# Fitting a nanobody to a phage tail tube protein

The nanobody covered a mostly beta-strand surface on a bacteriophage tail tube protein from Desulfovibrionaceae, where exposed isoleucines and leucines lay among lysines, arginines and glutamates. Every structure and binding effect described here was computed, not measured.

Target sequence: MPQITGKAIIKVDGNQWRTTDGCKLHPGGVEREPKVGGGKVHGYNEKTKAPELDASVYHTKDTDLTAINAIKNATVIFESDTGDRYLLRNAWVGSQEALDAENGTVGVKMSAESCERL

Starting nanobody: QVQLVETGGGLVQPGGSLRLSCTASGYTFDNYYDNWVRQAPGKGLEWLSGILSKSGNTWYVDSVKGRFTISRDNAKNTLYLQMNSLQPDDTAVYFCAREDLGQDIDQLKEYWGQGTQVTVSS

Co-folded model of the target and the binder:
């Protein structure tokens, strides 16, 4: 299963941010897809998918939002709902999604250079 | 409580080498993520390298790959950073930091050393 649900702590530059529950980790790796043409399968293609994290991050002030959007070279410690832990290294925010002012969170999509199960 | 102490800093000429040590004392678990982080004059913290105590897997920021090597001696509870081909822009205070992976994610603690100065100058 490529998607794992849990929560995480994001650490960079002496700062840290906690996510809500229900964050989604895609550990990445090699994917193989069939080559199809002329009604036949012609072997497969391989591609490497980077690890990805869809998360809602708590924030308390506007400077947090700017800092969150600027995250790069971060360490993410992710704990799945089943208690398994993952380390994402050299993680960065690819996009910041809508602010949820009611809950004090901001949605982020992150990628990383590596994802290792601990 | 874990205490981290860095040693091995100093003045070195460009192209030179130094080995930094970070010795941990106090209560310890055998499941850590240990890191080297530096702070150049007037700049923020820059993560350099990390190592997992259990697997031994290592990571580096691109600017130090091939020049710096992180390692551990688990019996001595000591973290090392071998720094080769040093240049003036490597001048900084170098810190070790330890993430204790033996605790619940909500209670994770990060321990920092006091830092050791590395100066690369002619």
């Amino acid at each position: 299963m490529p998607q794992i649900t849990g929560k995480a702590i994001i650490k960079v530059d002496g700062n840290q941010w906690r996510t809500t529950d229900g964050c989604k980790l895609h550990p990445g790796g090699v994917e193989r897809e069939p080559k199809v043409g002329g009604g036949k399968v012609h072997g497969y293609n391989e591609k490497t998918k980077a690890p990805e994290l869809d998360a809602s991050v708590y924030h308390t002030k506007d400077t947090d939002l700017t800092a969150i959007n600027a995250i790069k070279n971060a360490t993410v410690i992710f704990e799945s709902d089943t208690g398994d832990r993952y380390l994402l290294r050299n993680a960065w925010v690819g996009s910041q999604e809508a602010l949820d002012a009611e809950n004090g969170t901001v949605g982020v999509k992150m990628s990383a250079e590596s994802c290792e199960r601990l | 409580q874990v205490q981290l102490v860095e040693t091995g800093g100093g003045l070195v000429q460009p192209g030179g080498s130094l080995r930094l040590s970070c010795t941990a004392s106090g209560y310890t678990f055998d499941n850590y993520y240990d890191n080297w982080v530096r702070q150049a004059p007037g700049k923020g913290l820059e993560w350099l390298s990390g190592i997992l105590s259990k697997s031994g897997n290592t990571w580096y920021v691109d600017s130090v790959k091939g020049r710096f090597t992180i390692s551990r001696d688990n019996a001595k509870n000591t973290l090392y950073l071998q720094m080769n081909s040093l240049q003036p822009d490597d001048t900084a205070v170098y810190f070790c930091a330890r993430e204790d992976l033996g605790q619940d994610i909500d209670q994770l603690k990060e321990y920092w050393g006091q830092g050791t100065q590395v100066t690369v100058s002619s």

At the start, the binder's CDR1 lay against target Thr75, Leu87 and Arg89, and its CDR2 gathered around target Glu116. CDR3 reached across target Ile9, Lys11, Ile77 and Arg85. Each mutant was built from and compared with the best design so far, called the reference.

## Contacts across the three CDRs

The first mutant changed binder Tyr33 to Phe, Ser55 to Asp and Glu110 to Arg. Under these edits, interaction with the target was predicted to be strongly disfavoured. Tyr33 had supplied the CDR1 contacts, Ser55 had hydrogen-bonded to target Glu116, and Glu110 had grazed target Lys11. The mutant had no reliable pose. Two edits would have brought like charges together, a plausible cause, though neither was tested alone.

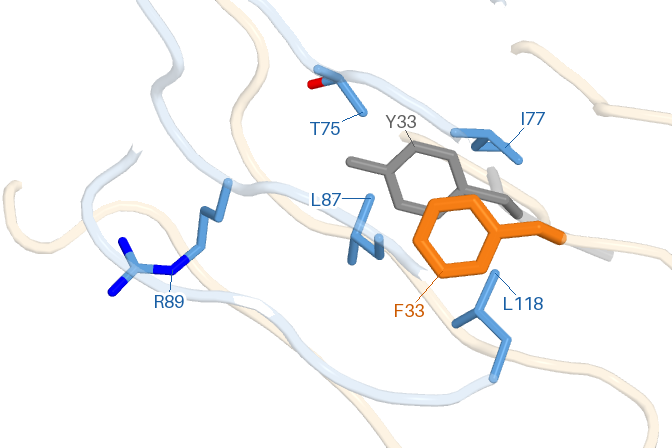
Binder Tyr33 to Phe near target Thr75, Leu87 and Arg89, with the old side chain gray, the new one orange and target residues blue. Dashes in these pictures mark polar contacts in a single prediction; the text follows the consensus of the predictions, so the two can differ.

The predicted effect of Leu101 to Phe, in CDR3, on binding was positive, and this mutant became the reference. Phe kept the backbone hydrogen bond to target Arg85 and the contact with target Leu118, and also reached target Ile77. The larger ring probably covered this hydrophobic patch better. Elsewhere, binder Tyr33 lost target Thr75, and binder Asp106 lost its salt bridge to target Lys7.

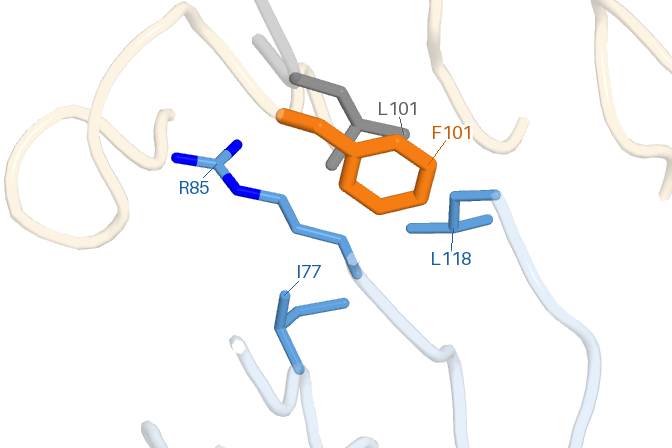
Binder Leu101 to Phe with target Ile77, Arg85 and Leu118.

According to the structural model, Trp59 to Gln in CDR2 sharply decreased binding. The indole had rested on target Arg89 and Glu116, and without it the nanobody could not be placed with confidence. Gln presumably lacked the broad, flat face that suits those long side chains.

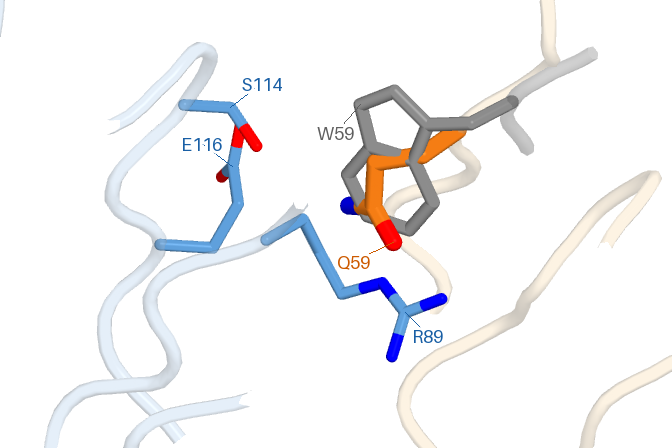
Binder Trp59 to Gln beside target Arg89, Ser114 and Glu116.

With Asn57 to Val, Phe101 to Leu and Ile105 to Val together, the computed interaction was heavily disfavoured. Binder Asn57 had hydrogen-bonded to target Glu116, which a Val side chain cannot do. The other edits shrank side chains that had both touched target Ile77. No dependable pose remained to show which loss mattered most.

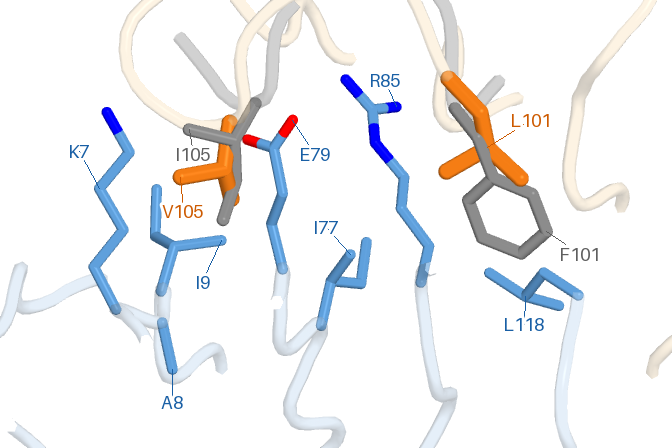
Binder Ile105 to Val and Phe101 to Leu near target Ile9, Ile77, Arg85 and Leu118.

Glu99 to Leu with Ile105 to Val had a positive effect on predicted binding, and both CDR3 edits were carried forward. Binder Glu99 had formed a salt bridge with target Lys11, whereas Leu lay against that lysine, probably using its hydrocarbon stem. Val105 kept target Ile9, Ile77 and Glu79 but gave up Lys7 and Ala8. Neither edit could be credited separately.

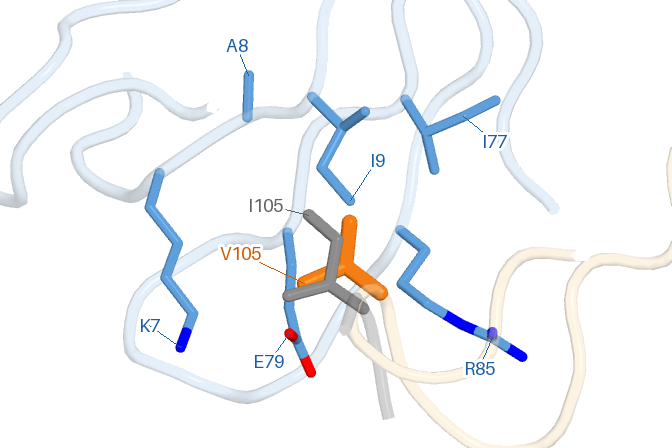
Binder Ile105 to Val with target Lys7, Ala8, Ile9, Ile77 and Glu79.

In the model, Asp104 to Gly with Asp106 to Glu left binding essentially unaffected, so the reference stayed. Binder position 104 only brushed target Glu79 and Arg85 with either residue. Position 106 went from a salt bridge with target Arg18 to a glancing contact, while binder Leu99 picked up target Ile77.

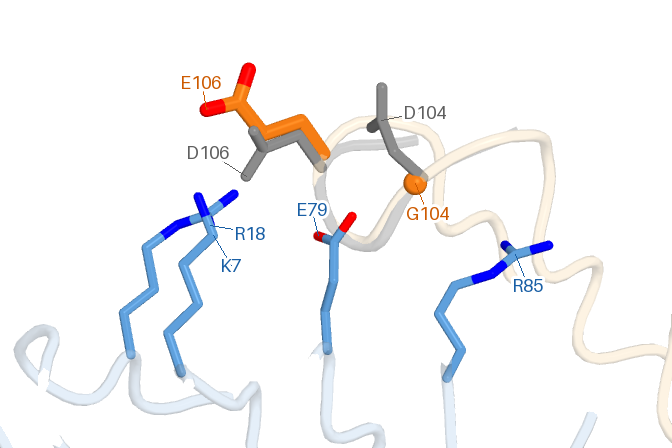
Binder Asp106 to Glu and Asp104 to Gly near target Lys7, Arg18, Glu79 and Arg85.

## The aromatic side chains

When Trp59 to Gln was made in the current reference, interaction was again predicted to be strongly disfavoured. The ring had still been lying on target Arg89 and Glu116, and its removal left no credible complex. The edits at 99 and 105 apparently could not compensate.

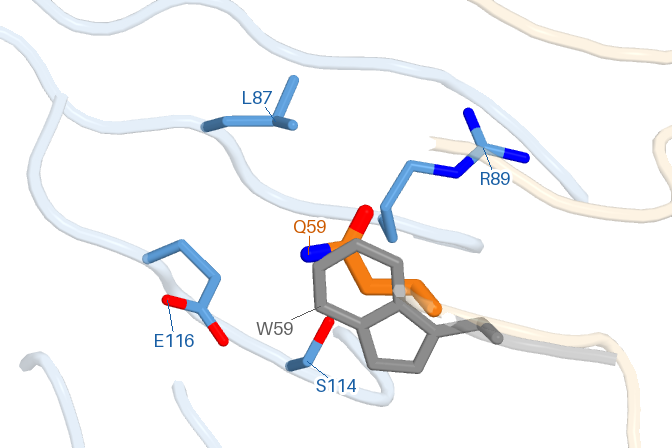
Binder Trp59 to Gln with target Leu87, Arg89, Ser114 and Glu116.

The computed effect of Phe101 to Arg with Glu110 to Asp on binding was very negative. Binder Phe101 had covered target Ile77 and Leu118, and Glu110 had formed a salt bridge with target Lys11. The mutant's placement was uncertain, but Arg would have put a charge on a greasy patch beside target Arg85, and the shorter Asp might have missed the lysine.

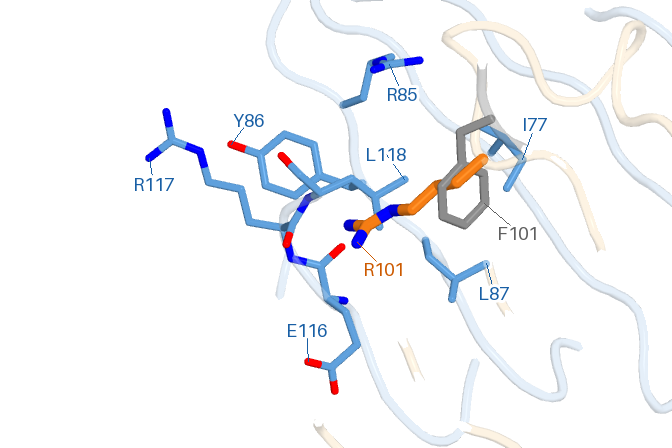
Binder Phe101 to Arg, overlaid on the reference pose, near target Ile77, Arg85, Leu87 and Leu118.

Tyr33 to Phe with Phe101 to Asn greatly decreased modelled binding. In this reference, binder Tyr33 had leaned on target Leu87 and Arg89 and hydrogen-bonded to the latter. Phe lacked the hydroxyl, and a small, polar Asn101 seemed a poor cover for target Ile77 and Leu118. No trustworthy pose emerged to check either idea.

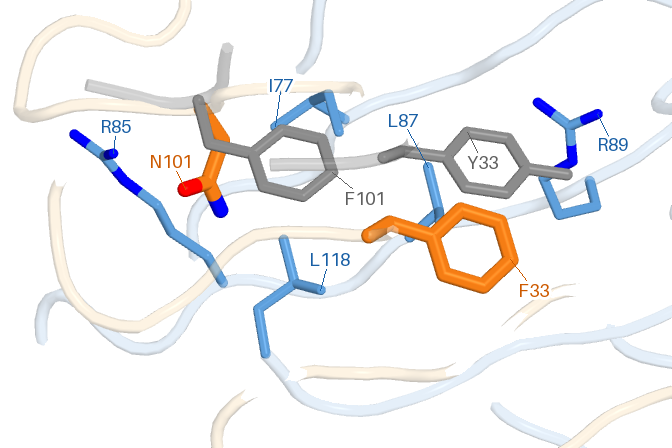
Binder Phe101 to Asn and Tyr33 to Phe with target Ile77, Leu87, Arg89 and Leu118.

## Around positions 105 and 106 of CDR3

Under Asp106 to Asn, the predicted interaction was about the same, and the edit was not kept. The binder's salt bridge to target Arg18 faded to a marginal contact, suggesting that this charge pair had contributed little, as is common for salt bridges exposed to water.

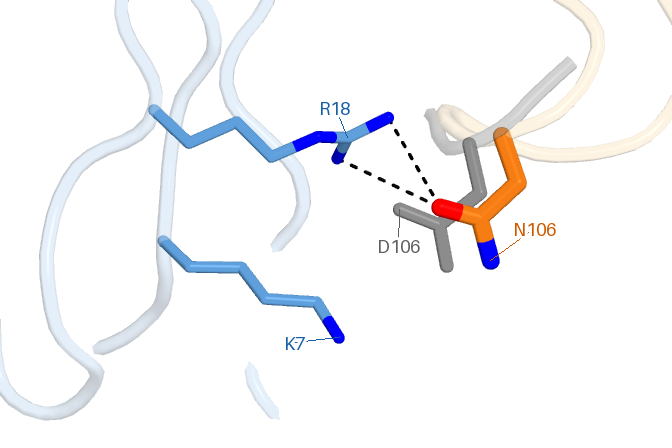
Binder Asp106 to Asn beside target Lys7 and Arg18.

The effect of Val105 to Ile with Glu110 to Arg on expected binding was strongly negative. Binder Val105 had sat on target Ile9, Ile77 and Glu79, and Glu110 had paired with target Lys11, but the mutant found no convincing position. Since earlier references had accommodated Ile105, charge reversal opposite the lysine was the likelier cause.

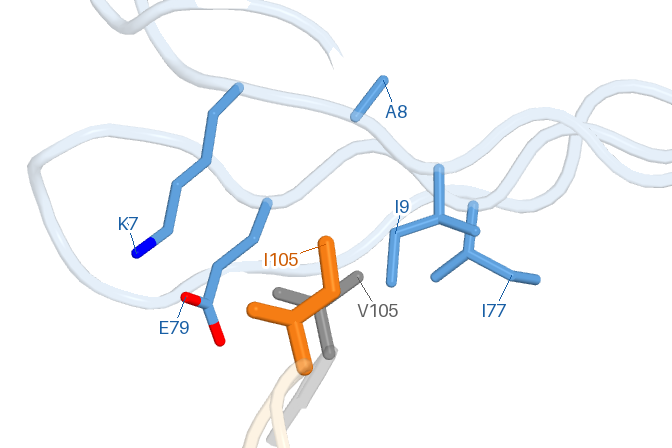
Binder Val105 to Ile near target Ile9, Ile77 and Glu79.

According to the model, Tyr33 to Asp, Asn57 to Asp and Val105 to Glu together decreased binding severely. No reliable complex formed, though each edit had a plausible cost. The binder lost a ring over target Leu87 and Arg89, presented an acid to target Glu116, and put another by the hydrophobic target Ile9 and Ile77 and acidic Glu79.

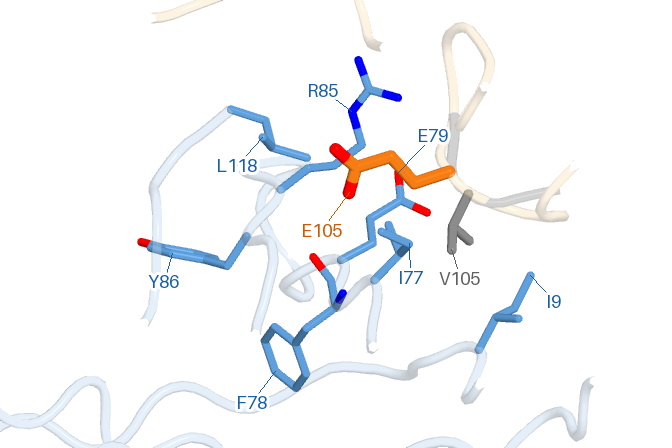
Binder Val105 to Glu, overlaid on the reference pose, with target Ile9, Ile77, Glu79 and Arg85.

With Asp106 to Glu alone, the computed interaction was practically unaffected, and the reference stood. The longer acid gave up the salt bridge to target Arg18 and merely skimmed target Lys7, while binder Tyr33 stopped packing against target Arg89. Position 106 again looked tolerant.

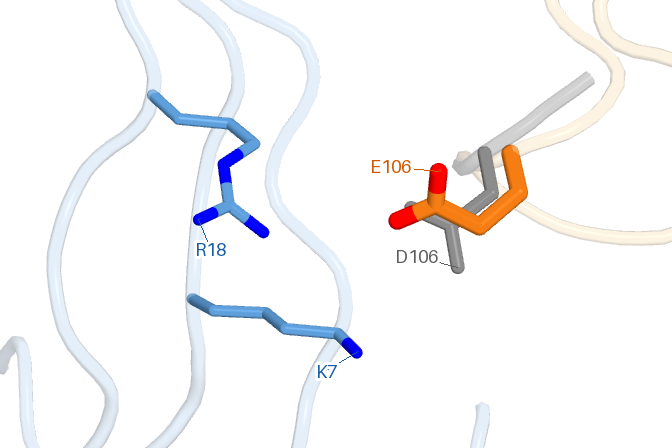
Binder Asp106 to Glu with target Lys7 and Arg18.

Asn31 to Phe, Asn57 to Asp and Asp106 to Leu had a large negative effect on predicted binding. Binder Asn31, in CDR1, had scarcely reached target Arg85 and Leu118, and the bridge from Asp106 to target Arg18 had seemed dispensable. That pointed to Asp57 repelling target Glu116, where Asn had made a hydrogen bond, although without a dependable pose the other edits could not be cleared.

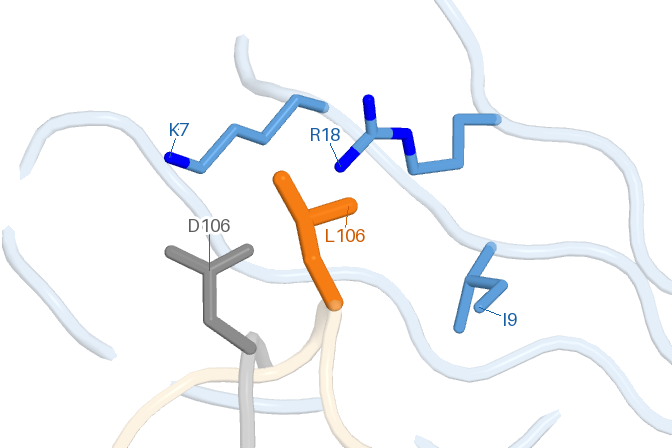
Binder Asp106 to Leu near target Lys7, Ile9 and Arg18.

In the structural model, Asp104 to Arg, Val105 to Met and Asp106 to Glu increased binding, and all three entered the reference. Binder Met105 kept target Ile9, Ile77 and Glu79 and extended to Arg85. Arg104, like the Asp before it, only grazed the target, and Glu106 lost target Arg18 without finding a steady partner. The flexible reach of Met was a reasonable explanation, but no mutant isolated it.

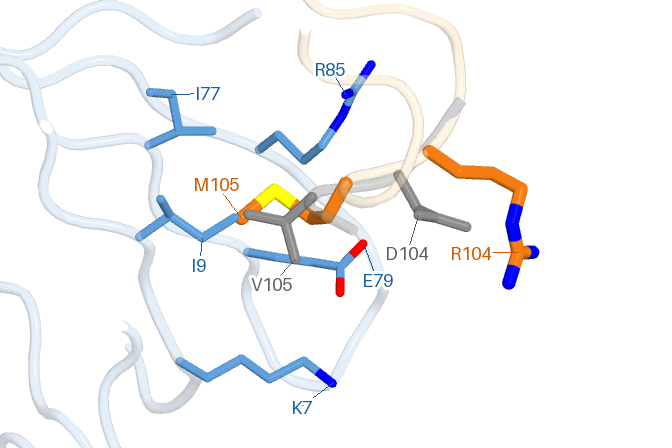
Binder Val105 to Met and Asp104 to Arg with target Ile9, Ile77, Glu79 and Arg85.

## Target Glu116 and the isoleucine patch

Under Tyr33 to Phe with Trp59 to Tyr, interaction was predicted to be disfavoured. Binder Phe33 held target Leu87 but lost Arg89. Tyr59 stayed against target Arg89 and Glu116 and added a hydrogen bond to Glu116, while binder Met105 traded target Arg85 for Phe78. The new bond apparently did not make up for a smaller ring at 59, a missing hydroxyl at 33, or both.

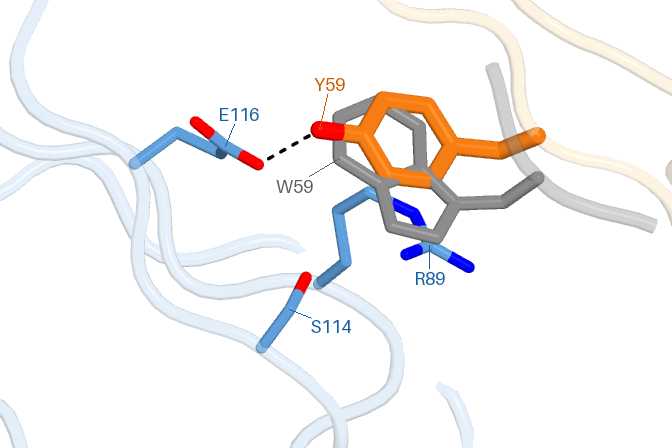
Binder Trp59 to Tyr beside target Arg89, Ser114 and Glu116.

The modelled effect of Asn57 to Tyr with Leu108 to Arg on binding was strongly negative. Binder Asn57 had hydrogen-bonded to target Glu116, and Leu108 had rested on target Ile9 and Ile77. The mutant could not be positioned reliably. Tyr may have been too bulky for the first site, and Arg too polar for the second.

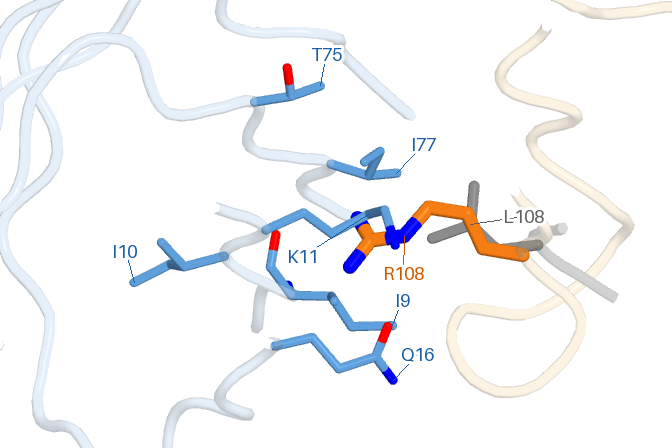
Binder Leu108 to Arg, overlaid on the reference pose, near target Ile9, Lys11 and Ile77.

## The whole interface

The best design carried Glu99 to Leu, Leu101 to Phe, Asp104 to Arg, Ile105 to Met and Asp106 to Glu, all in CDR3. Its predicted binding was far better than that of the start, and its interface was modelled with confidence.

Final nanobody: QVQLVETGGGLVQPGGSLRLSCTASGYTFDNYYDNWVRQAPGKGLEWLSGILSKSGNTWYVDSVKGRFTISRDNAKNTLYLQMNSLQPDDTAVYFCARLDFGQRMEQLKEYWGQGTQVTVSS

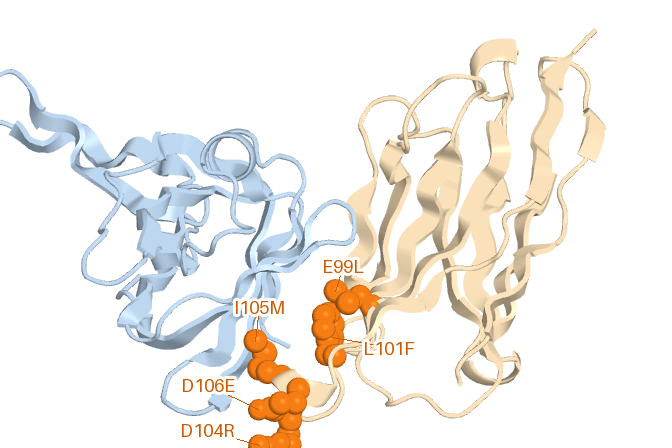
The final complex, with the target pale blue, the binder pale orange and side chains that differ from the start as orange spheres.

The predictions favoured a hydrophobic CDR3 face over target Ile9, Ile77, Leu87 and Leu118, built from binder Phe101, Met105 and Leu108. Of these, only Phe101 had its benefit shown by a single edit. Backbone hydrogen bonds from binder Phe101 and Gly102 held target Arg85, and binder Leu99 lay along target Lys11. On the other side, the preferred binder residues were Tyr33 over target Leu87 and Arg89, the large Trp59 ring over target Arg89 and Glu116, and a small neutral donor, Asn57, for that glutamate.

The clearest thing to avoid was replacing binder Trp59 with Gln. Combined edits also argued against charged or polar residues at binder positions 101, 105 and 108, acids facing target Glu116, and Arg at binder position 110 near target Lys11. Binder positions 104 and 106 accepted several side chains and appeared to offer the most freedom.